Scientist: What is the target?

Colleague: A MoaD/ThiS family protein from Syntrophotalea acetylenivorans, possibly a single domain of it.

Scientist: Its sequence is MHNTPNTEVRMFGSLHTIRRKRGLDPRVEMYVLPEGISGYALAHELDLPADKIDRVFINNTACSLDELIRPGDKVAFLSPWRPI

The starting binder, a 125-residue nanobody, is QVQLVESGGGSVQAGGSLRLSCAASGSVSSIQSYGWFRQAPGKEREGVAALIAEFSAPYYADSVKGRFTVSLDNAKNTVYLQMNSLKPEDTALYYCAALTDDGGASPDASAYQYWGQGTQVTVSA

Predicted complex (target, then binder):
């Protein structure tokens, strides 16, 4: 129950590419404790490079990385939109 | 396959507004992101705005931030580009594009699989 995944996390843009290059899934279901986890702490847990994170969306709402992510949330980390 | 049809282009004076529409049909459930691109005469096609459909997560080129808004009407499978405070520099042929990869929106035109015919926007001084 407590270790059952309860939070969906998606990664887009260069974050998606980075996950794939590491052999990891850019879509992850995770267990988040009831007190929540900040966007910064979640990004660190996923080993996402901070300079590749532009925004986080929590339940379809753009949020700062300071905001808490709680069990049941839908989370998307977006990279900066830059020309290649 | 996906088909995209743009509309809403026209002529407007500087400071005016236009709303472009892009109606998607066919395998629309496969679309992960929409993009708006533009091409002025003698210039390269450039990304203007994009939307990750699932989250309605927008992206904007720096030159249009605060003036343009991209949105999606899921019921109509139609993406919009609201263009406010138009400048002569915004004059271009505007294209709608669709990207089916799960990596999200890209400013690189080569990432998009489906394209509309384009709609002309002309902004006079």
């Amino acid at each position: 129950m407590h270790n059952t995944p309860n939070t969906e996390v998606r990664m887009f843009g260069s974050l998606h590419t980075i996950r794939r290059k590491r052999g990891l899934d850019p879509r992850v279901e995770m267990y988040v404790l009831p007190e929540g986890i900040s966007g910064y702490a979640l990004a660190h847990e996923l080993d996402l490079p901070a300079d590749k994170i532009d925004r986080v969306f929590i339940n379809n709402t753009a949020c700062s990385l300071d905001e808490l992510i709680r069990p049941g949330d839908k989370v998307a980390f977006l990279s900066p939109w830059r020309p290649i | 396959q996906v088909q995209l049809v743009e509309s809403g282009g026209g002529s407007v004076q500087a400071g005016g507004s236009l709303r472009l529409s892009c109606a998607a049909s066919g395998s629309v459930s496969s679309i992960q992101s929409y993009g708006w691109f533009r091409q002025a005469p003698g210039k390269e096609r450039e990304g203007v705005a994009a939307l990750i459909a699932e989250f309605s997560a927008p992206y904007y080129a720096d030159s249009v931030k605060g003036r343009f808004t991209v949105s999606l009407d899921n019921a109509k499978n139609t993406v919009y580009l609201q263009m406010n405070s138009l400048k002569p520099e915004d004059t271009a042929l505007y294209y709608c594009a669709a990207l089916t990869d799960d990596g999200g929106a890209s400013p690189d035109a080569s990432a998009y699989q489906y394209w509309g015919q384009g709609t002309q926007v002309t902004v006079s001084a």

Where is the site?

Colleague: Numbering sequentially along each chain, it spans target strand residues including R10, F12, F57 and L78, helical H16 and T17, and loops holding G13 and S79 through P83. Every structure and outcome here is computed; none comes from a binding measurement.

Scientist: Take each variant against the running best, initially the starting nanobody. What about Y59->L in CDR2 with D102->F in CDR3?

Colleague: The pair is predicted to be harmful and is dropped. Leucine still meets target W81 but loses tyrosine's packing on L78 and hydrogen bond to the S79 backbone. Phenylalanine reaches target R10, P26 and R27 but cannot replace aspartate's side-chain hydrogen bond to H16. Either loss could matter.

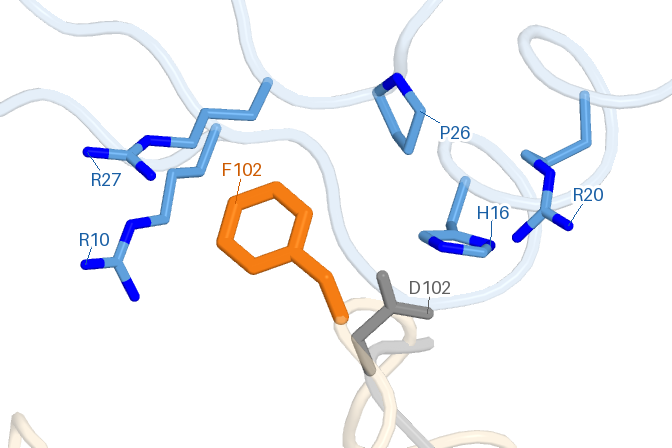
D102->F near target R10, H16 and R27, with the old side chain gray, the new one orange and target residues blue. Only one of the repeated predictions is pictured each time, with dashes for its possible hydrogen bonds; the text counts only contacts that most of the models share.

Scientist: And A105->I in CDR3?

Colleague: That is predicted to be helpful, and it becomes the running best. Alanine grazes target W81, and isoleucine only grazes W81 and G13. Binder D102 gains a salt bridge to target R27, so the benefit may be indirect.

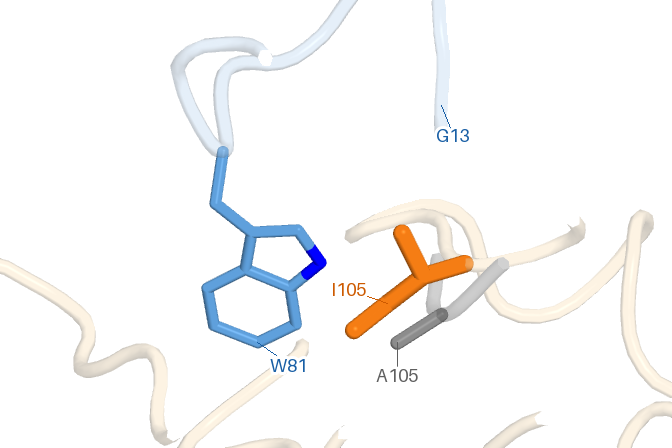
A105->I beside target G13 and W81.

Scientist: What does G103->Y do in CDR3?

Colleague: It is predicted to be harmful, so glycine stays. Tyrosine packs against target H16 and bonds to it through the backbone, but the backbone bond to target G13 disappears, as does a bond from binder D102 to H16. That seems a poor trade.

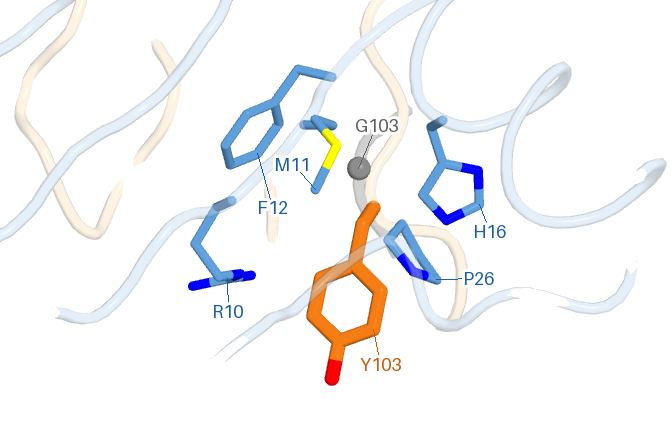
G103->Y near target F12 and H16.

Scientist: A57->G, in CDR2?

Colleague: The prediction is harmful, and alanine remains. Its methyl group rests on target F57, which glycine hardly reaches, suggesting that this nonpolar contact is useful.

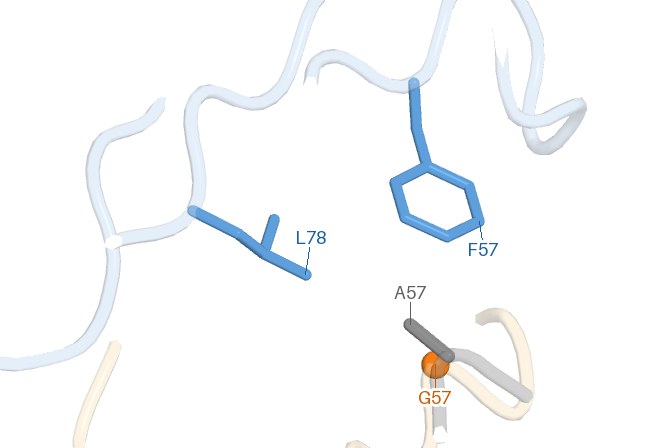
A57->G beside target F57 and L78.

Scientist: How about I52->E in CDR2 with I105->V?

Colleague: Together they are predicted to be very harmful and are discarded. No reliable pose emerges. Binder I52 lies against target F12 and L78, where burying a charge is plausibly costly, though valine's part is not isolated.

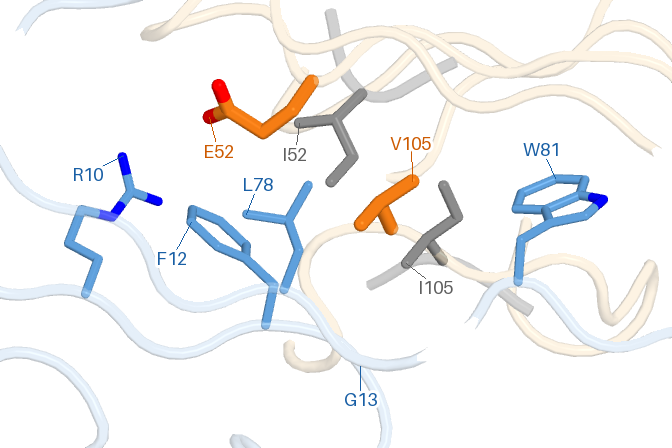
I52->E and I105->V near target F12, L78 and W81.

Scientist: G103->L with P107->Q, both in CDR3?

Colleague: This variant is predicted to be harmful and is set aside. Leucine meets target H16 but lacks the backbone bond to G13. Glutamine keeps proline's contacts with target W81 and R82 but misses P83, and binder S106 loses its backbone bond to W81.

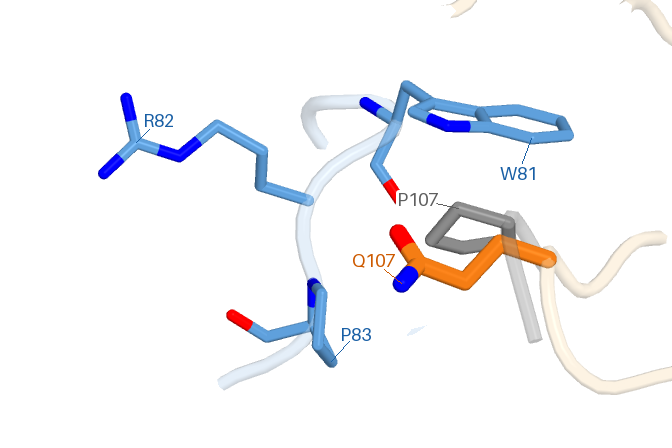
P107->Q beside target W81, R82 and P83.

Scientist: What about I105->T with P107->F?

Colleague: They are predicted to be harmful, and neither is kept. Threonine adds a hydrogen bond to target T17, but phenylalanine sits on G13 and W81, abandoning R82 and P83. Binder D102 also loses its bonds to target H16, so the losses may outweigh the gain.

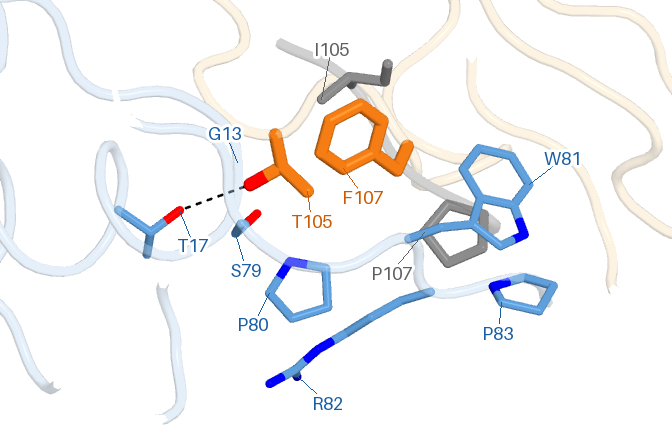
I105->T and P107->F near target G13, T17 and W81.

Scientist: F55->S in CDR2?

Colleague: Serine is predicted to be harmful, so phenylalanine stays. The ring covers target F12, F57, N60, K74 and A76, while serine reaches only N60. A small polar group probably leaves this largely hydrophobic patch uncovered.

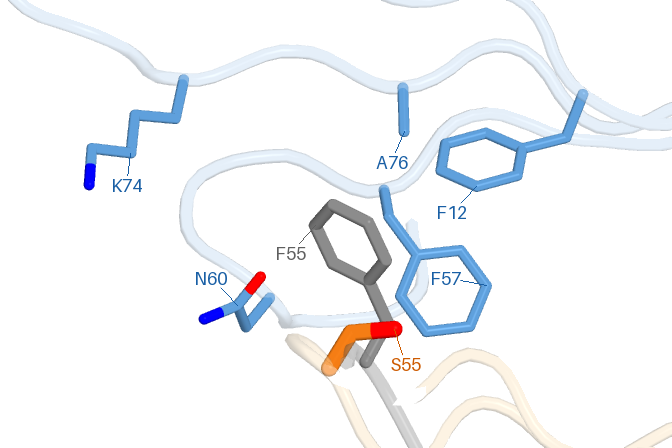
F55->S among target F12, F57, N60, K74 and A76.

Scientist: And P107->Q alone?

Colleague: It is predicted to be harmless, with no gain, so the running best stands. Like proline, glutamine lies along target W81, R82 and P83. This points to G103->L, alone or in combination, as the trouble in the earlier pair.

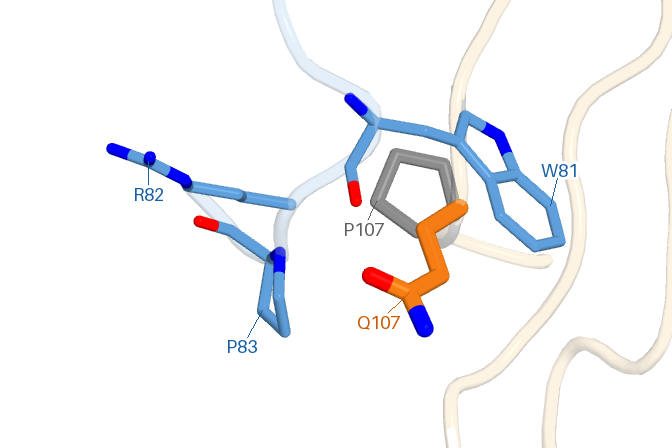
P107->Q with target W81, R82 and P83.

Scientist: G103->A with S106->T in CDR3?

Colleague: The combination is predicted to be harmful and is left out. Alanine preserves the backbone bond to target G13 and adds contact with H16, but threonine loses serine's backbone bond to target W81. That loss is a possible cause.

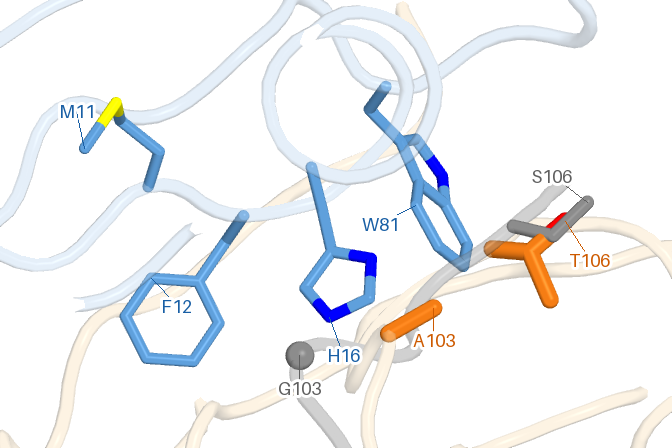
G103->A and S106->T near target F12, H16 and W81.

Scientist: What happens with Y59->W?

Colleague: The swap is predicted to be harmless but no improvement, so tyrosine stays. Tryptophan also hydrogen-bonds to the target S79 backbone and covers L78, P80 and W81, adding G13. Binder P58 and D102 each lose a hydrogen bond, perhaps cancelling the extra packing.

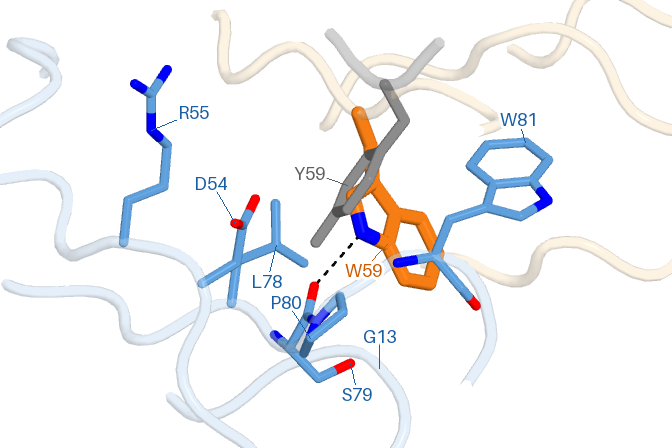
Y59->W beside target G13 and L78 through W81.

Scientist: E54->L in CDR2?

Colleague: It comes out harmless in the prediction, without displacing the running best. Glutamate's salt bridges to target R10 and K74 give way to a light touch on R10, so they appear dispensable.

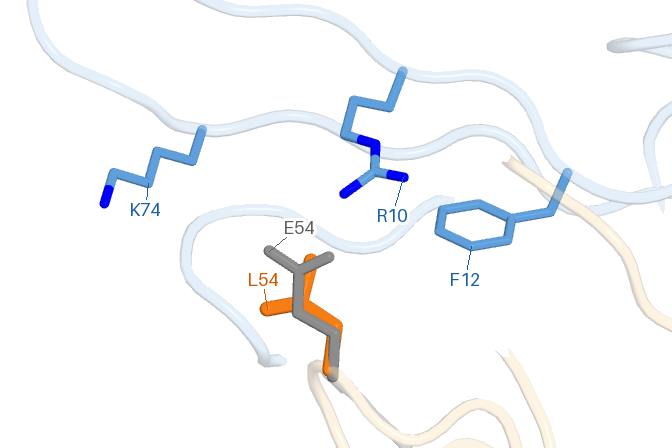
E54->L near target R10, F12 and K74.

Scientist: S106->H with P107->I?

Colleague: This pair is predicted to be harmful and is not retained. Isoleucine keeps proline's three target partners, but histidine loses the backbone bond to target W81. Binder D102 also gives up a hydrogen bond to target H16 and its bridge to R27, hinting at a shifted loop.

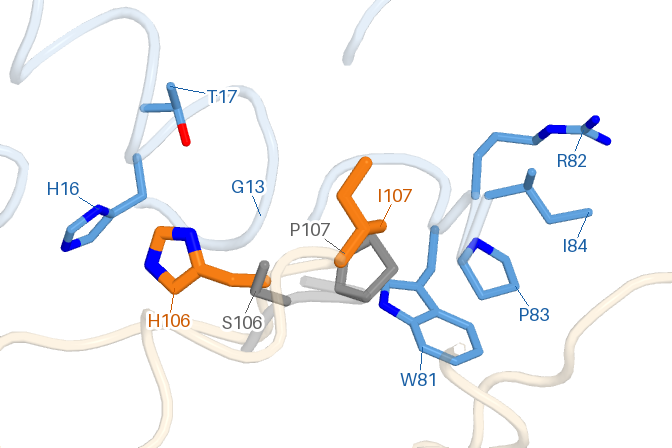
S106->H and P107->I near target T17 and W81 through P83, with the old binder laid onto the new pose.

Scientist: And D102->E?

Colleague: The longer acid is predicted to be harmless, changing little, and aspartate remains. Glutamate keeps the salt bridge to target R27 and the backbone bond to H16. Losing the side-chain bond to H16 seems affordable here.

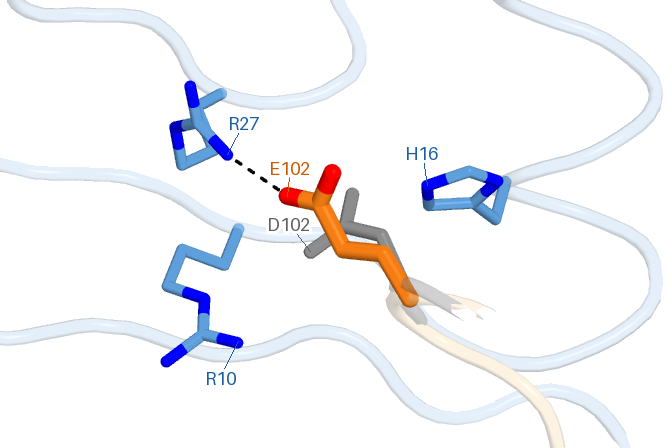
D102->E near target R10, H16 and R27.

Scientist: A57->F with Y59->E?

Colleague: These are predicted to be severely harmful and are dropped. With no trustworthy pose, there are no new contacts to read. Replacing the ring against target L78, P80 and W81 with a charge is a plausible cause, though phenylalanine may contribute.

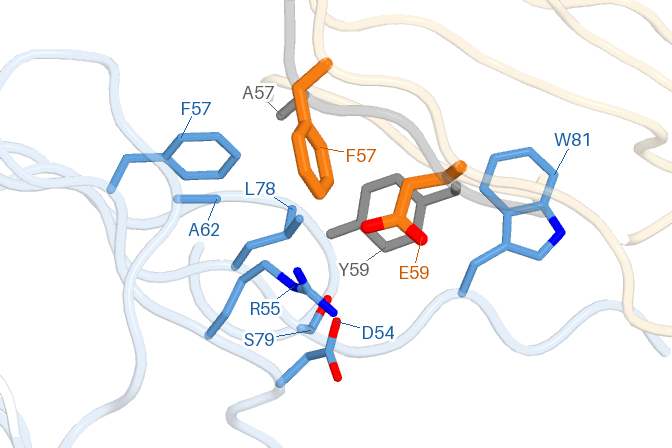
A57->F and Y59->E near target F57, L78 and W81.

Scientist: What about P107->R?

Colleague: Arginine is predicted to be helpful and joins the running best. It packs along target W81, R82 and P83 just as proline does, while binder I105 gains contact with target F12. The contacts explain little beyond that.

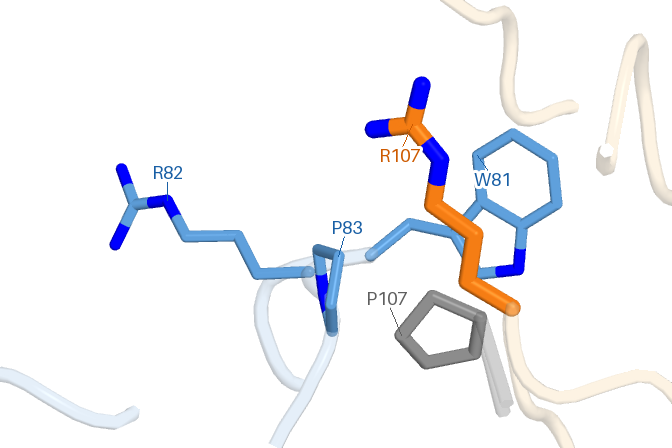
P107->R against target W81, R82 and P83.

Scientist: A57->Y with G103->R?

Colleague: The two are predicted to be helpful, and both carry forward. Tyrosine extends alanine's contact with target F57 to R55 and L78, and its hydroxyl can account for a new hydrogen bond to target D54. Arginine keeps the backbone bond to target G13 while packing on H16. Neither can be credited alone.

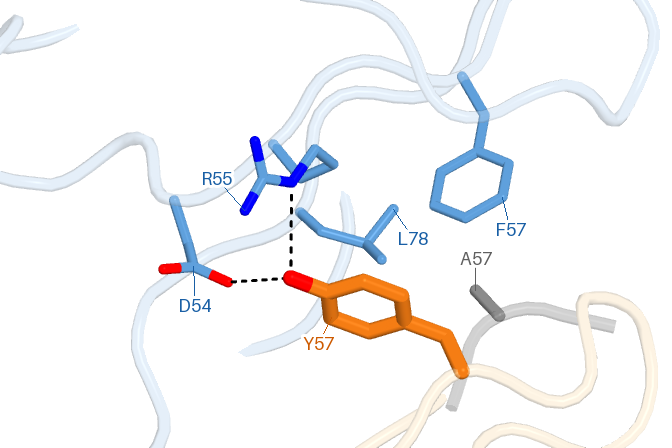
A57->Y among target D54, R55, F57 and L78.

Scientist: I52->V with L99->I in CDR3?

Colleague: This variant is predicted to be helpful and becomes the running best. Valine withdraws from target F12 and only brushes L78, while binder F55 and I105 now pack on L78, perhaps using the freed space. Position 99 has no stable target contact before or after, but an indirect role remains possible.

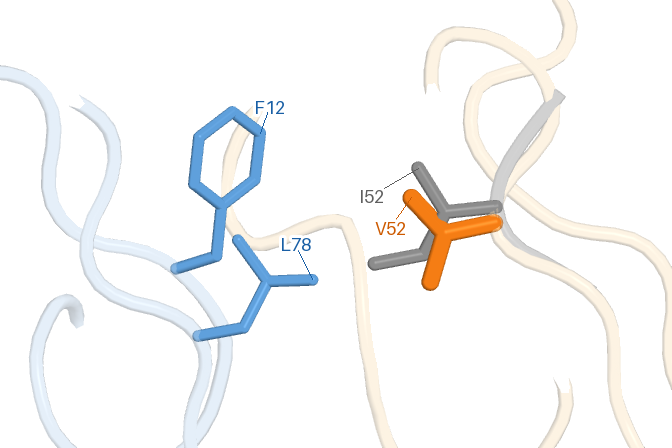
I52->V beside target F12 and L78.

Scientist: Y59->V with S106->M?

Colleague: They are predicted to be strongly harmful and are discarded. Valine retains target W81 but loses P80 and the bond to the S79 backbone. Methionine keeps the backbone bond to target W81 and adds G13, while binder I105 leaves target F12 and L78. Losing the aromatic ring may matter most, but it is not isolated.

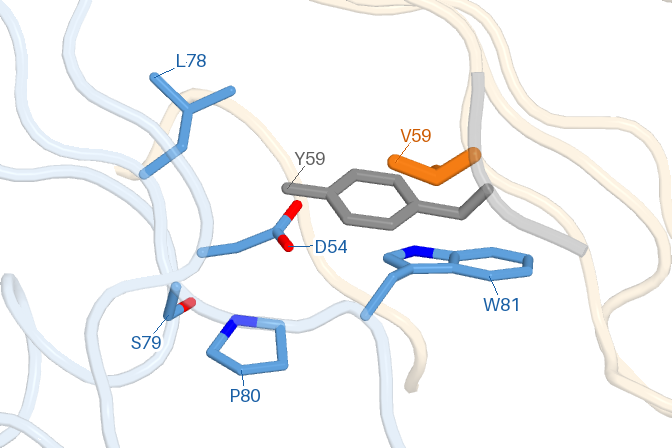
Y59->V near target L78 through W81.

Scientist: Which design is best overall?

Colleague: The one carrying I52->V, A57->Y, L99->I, G103->R, A105->I and P107->R. It is predicted to be far better than the start, with a confidently modelled interface.

Its sequence is QVQLVESGGGSVQAGGSLRLSCAASGSVSSIQSYGWFRQAPGKEREGVAALVAEFSYPYYADSVKGRFTVSLDNAKNTVYLQMNSLKPEDTALYYCAAITDDRGISRDASAYQYWGQGTQVTVSA

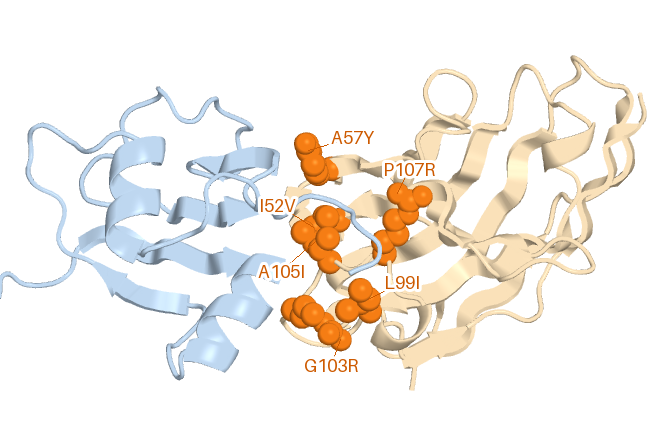
The final complex, with the target pale blue, the binder pale orange and side chains that differ from the start as orange spheres.

Scientist: So what does this target want from a binder?

Colleague: The predictions favor nonpolar cover over target F12, F57 and L78, shared among binder F55, Y57 and I105, with valine at 52. At binder 59 they favor an aromatic that can hydrogen-bond to the target S79 backbone, either tyrosine or tryptophan. In CDR3 they favor an acid at 102 near target H16, backbone bonds from 103 to target G13 and from S106 to target W81, and arginine at 107 along target W81 through P83. The salt bridges of binder E54 look optional.

They disfavor serine at binder 55, glycine at 57 and tyrosine at 103. On evidence from paired mutations only, they also argue against acids at 52 or 59, aliphatic residues at 59, leucine at 103 and replacing S106.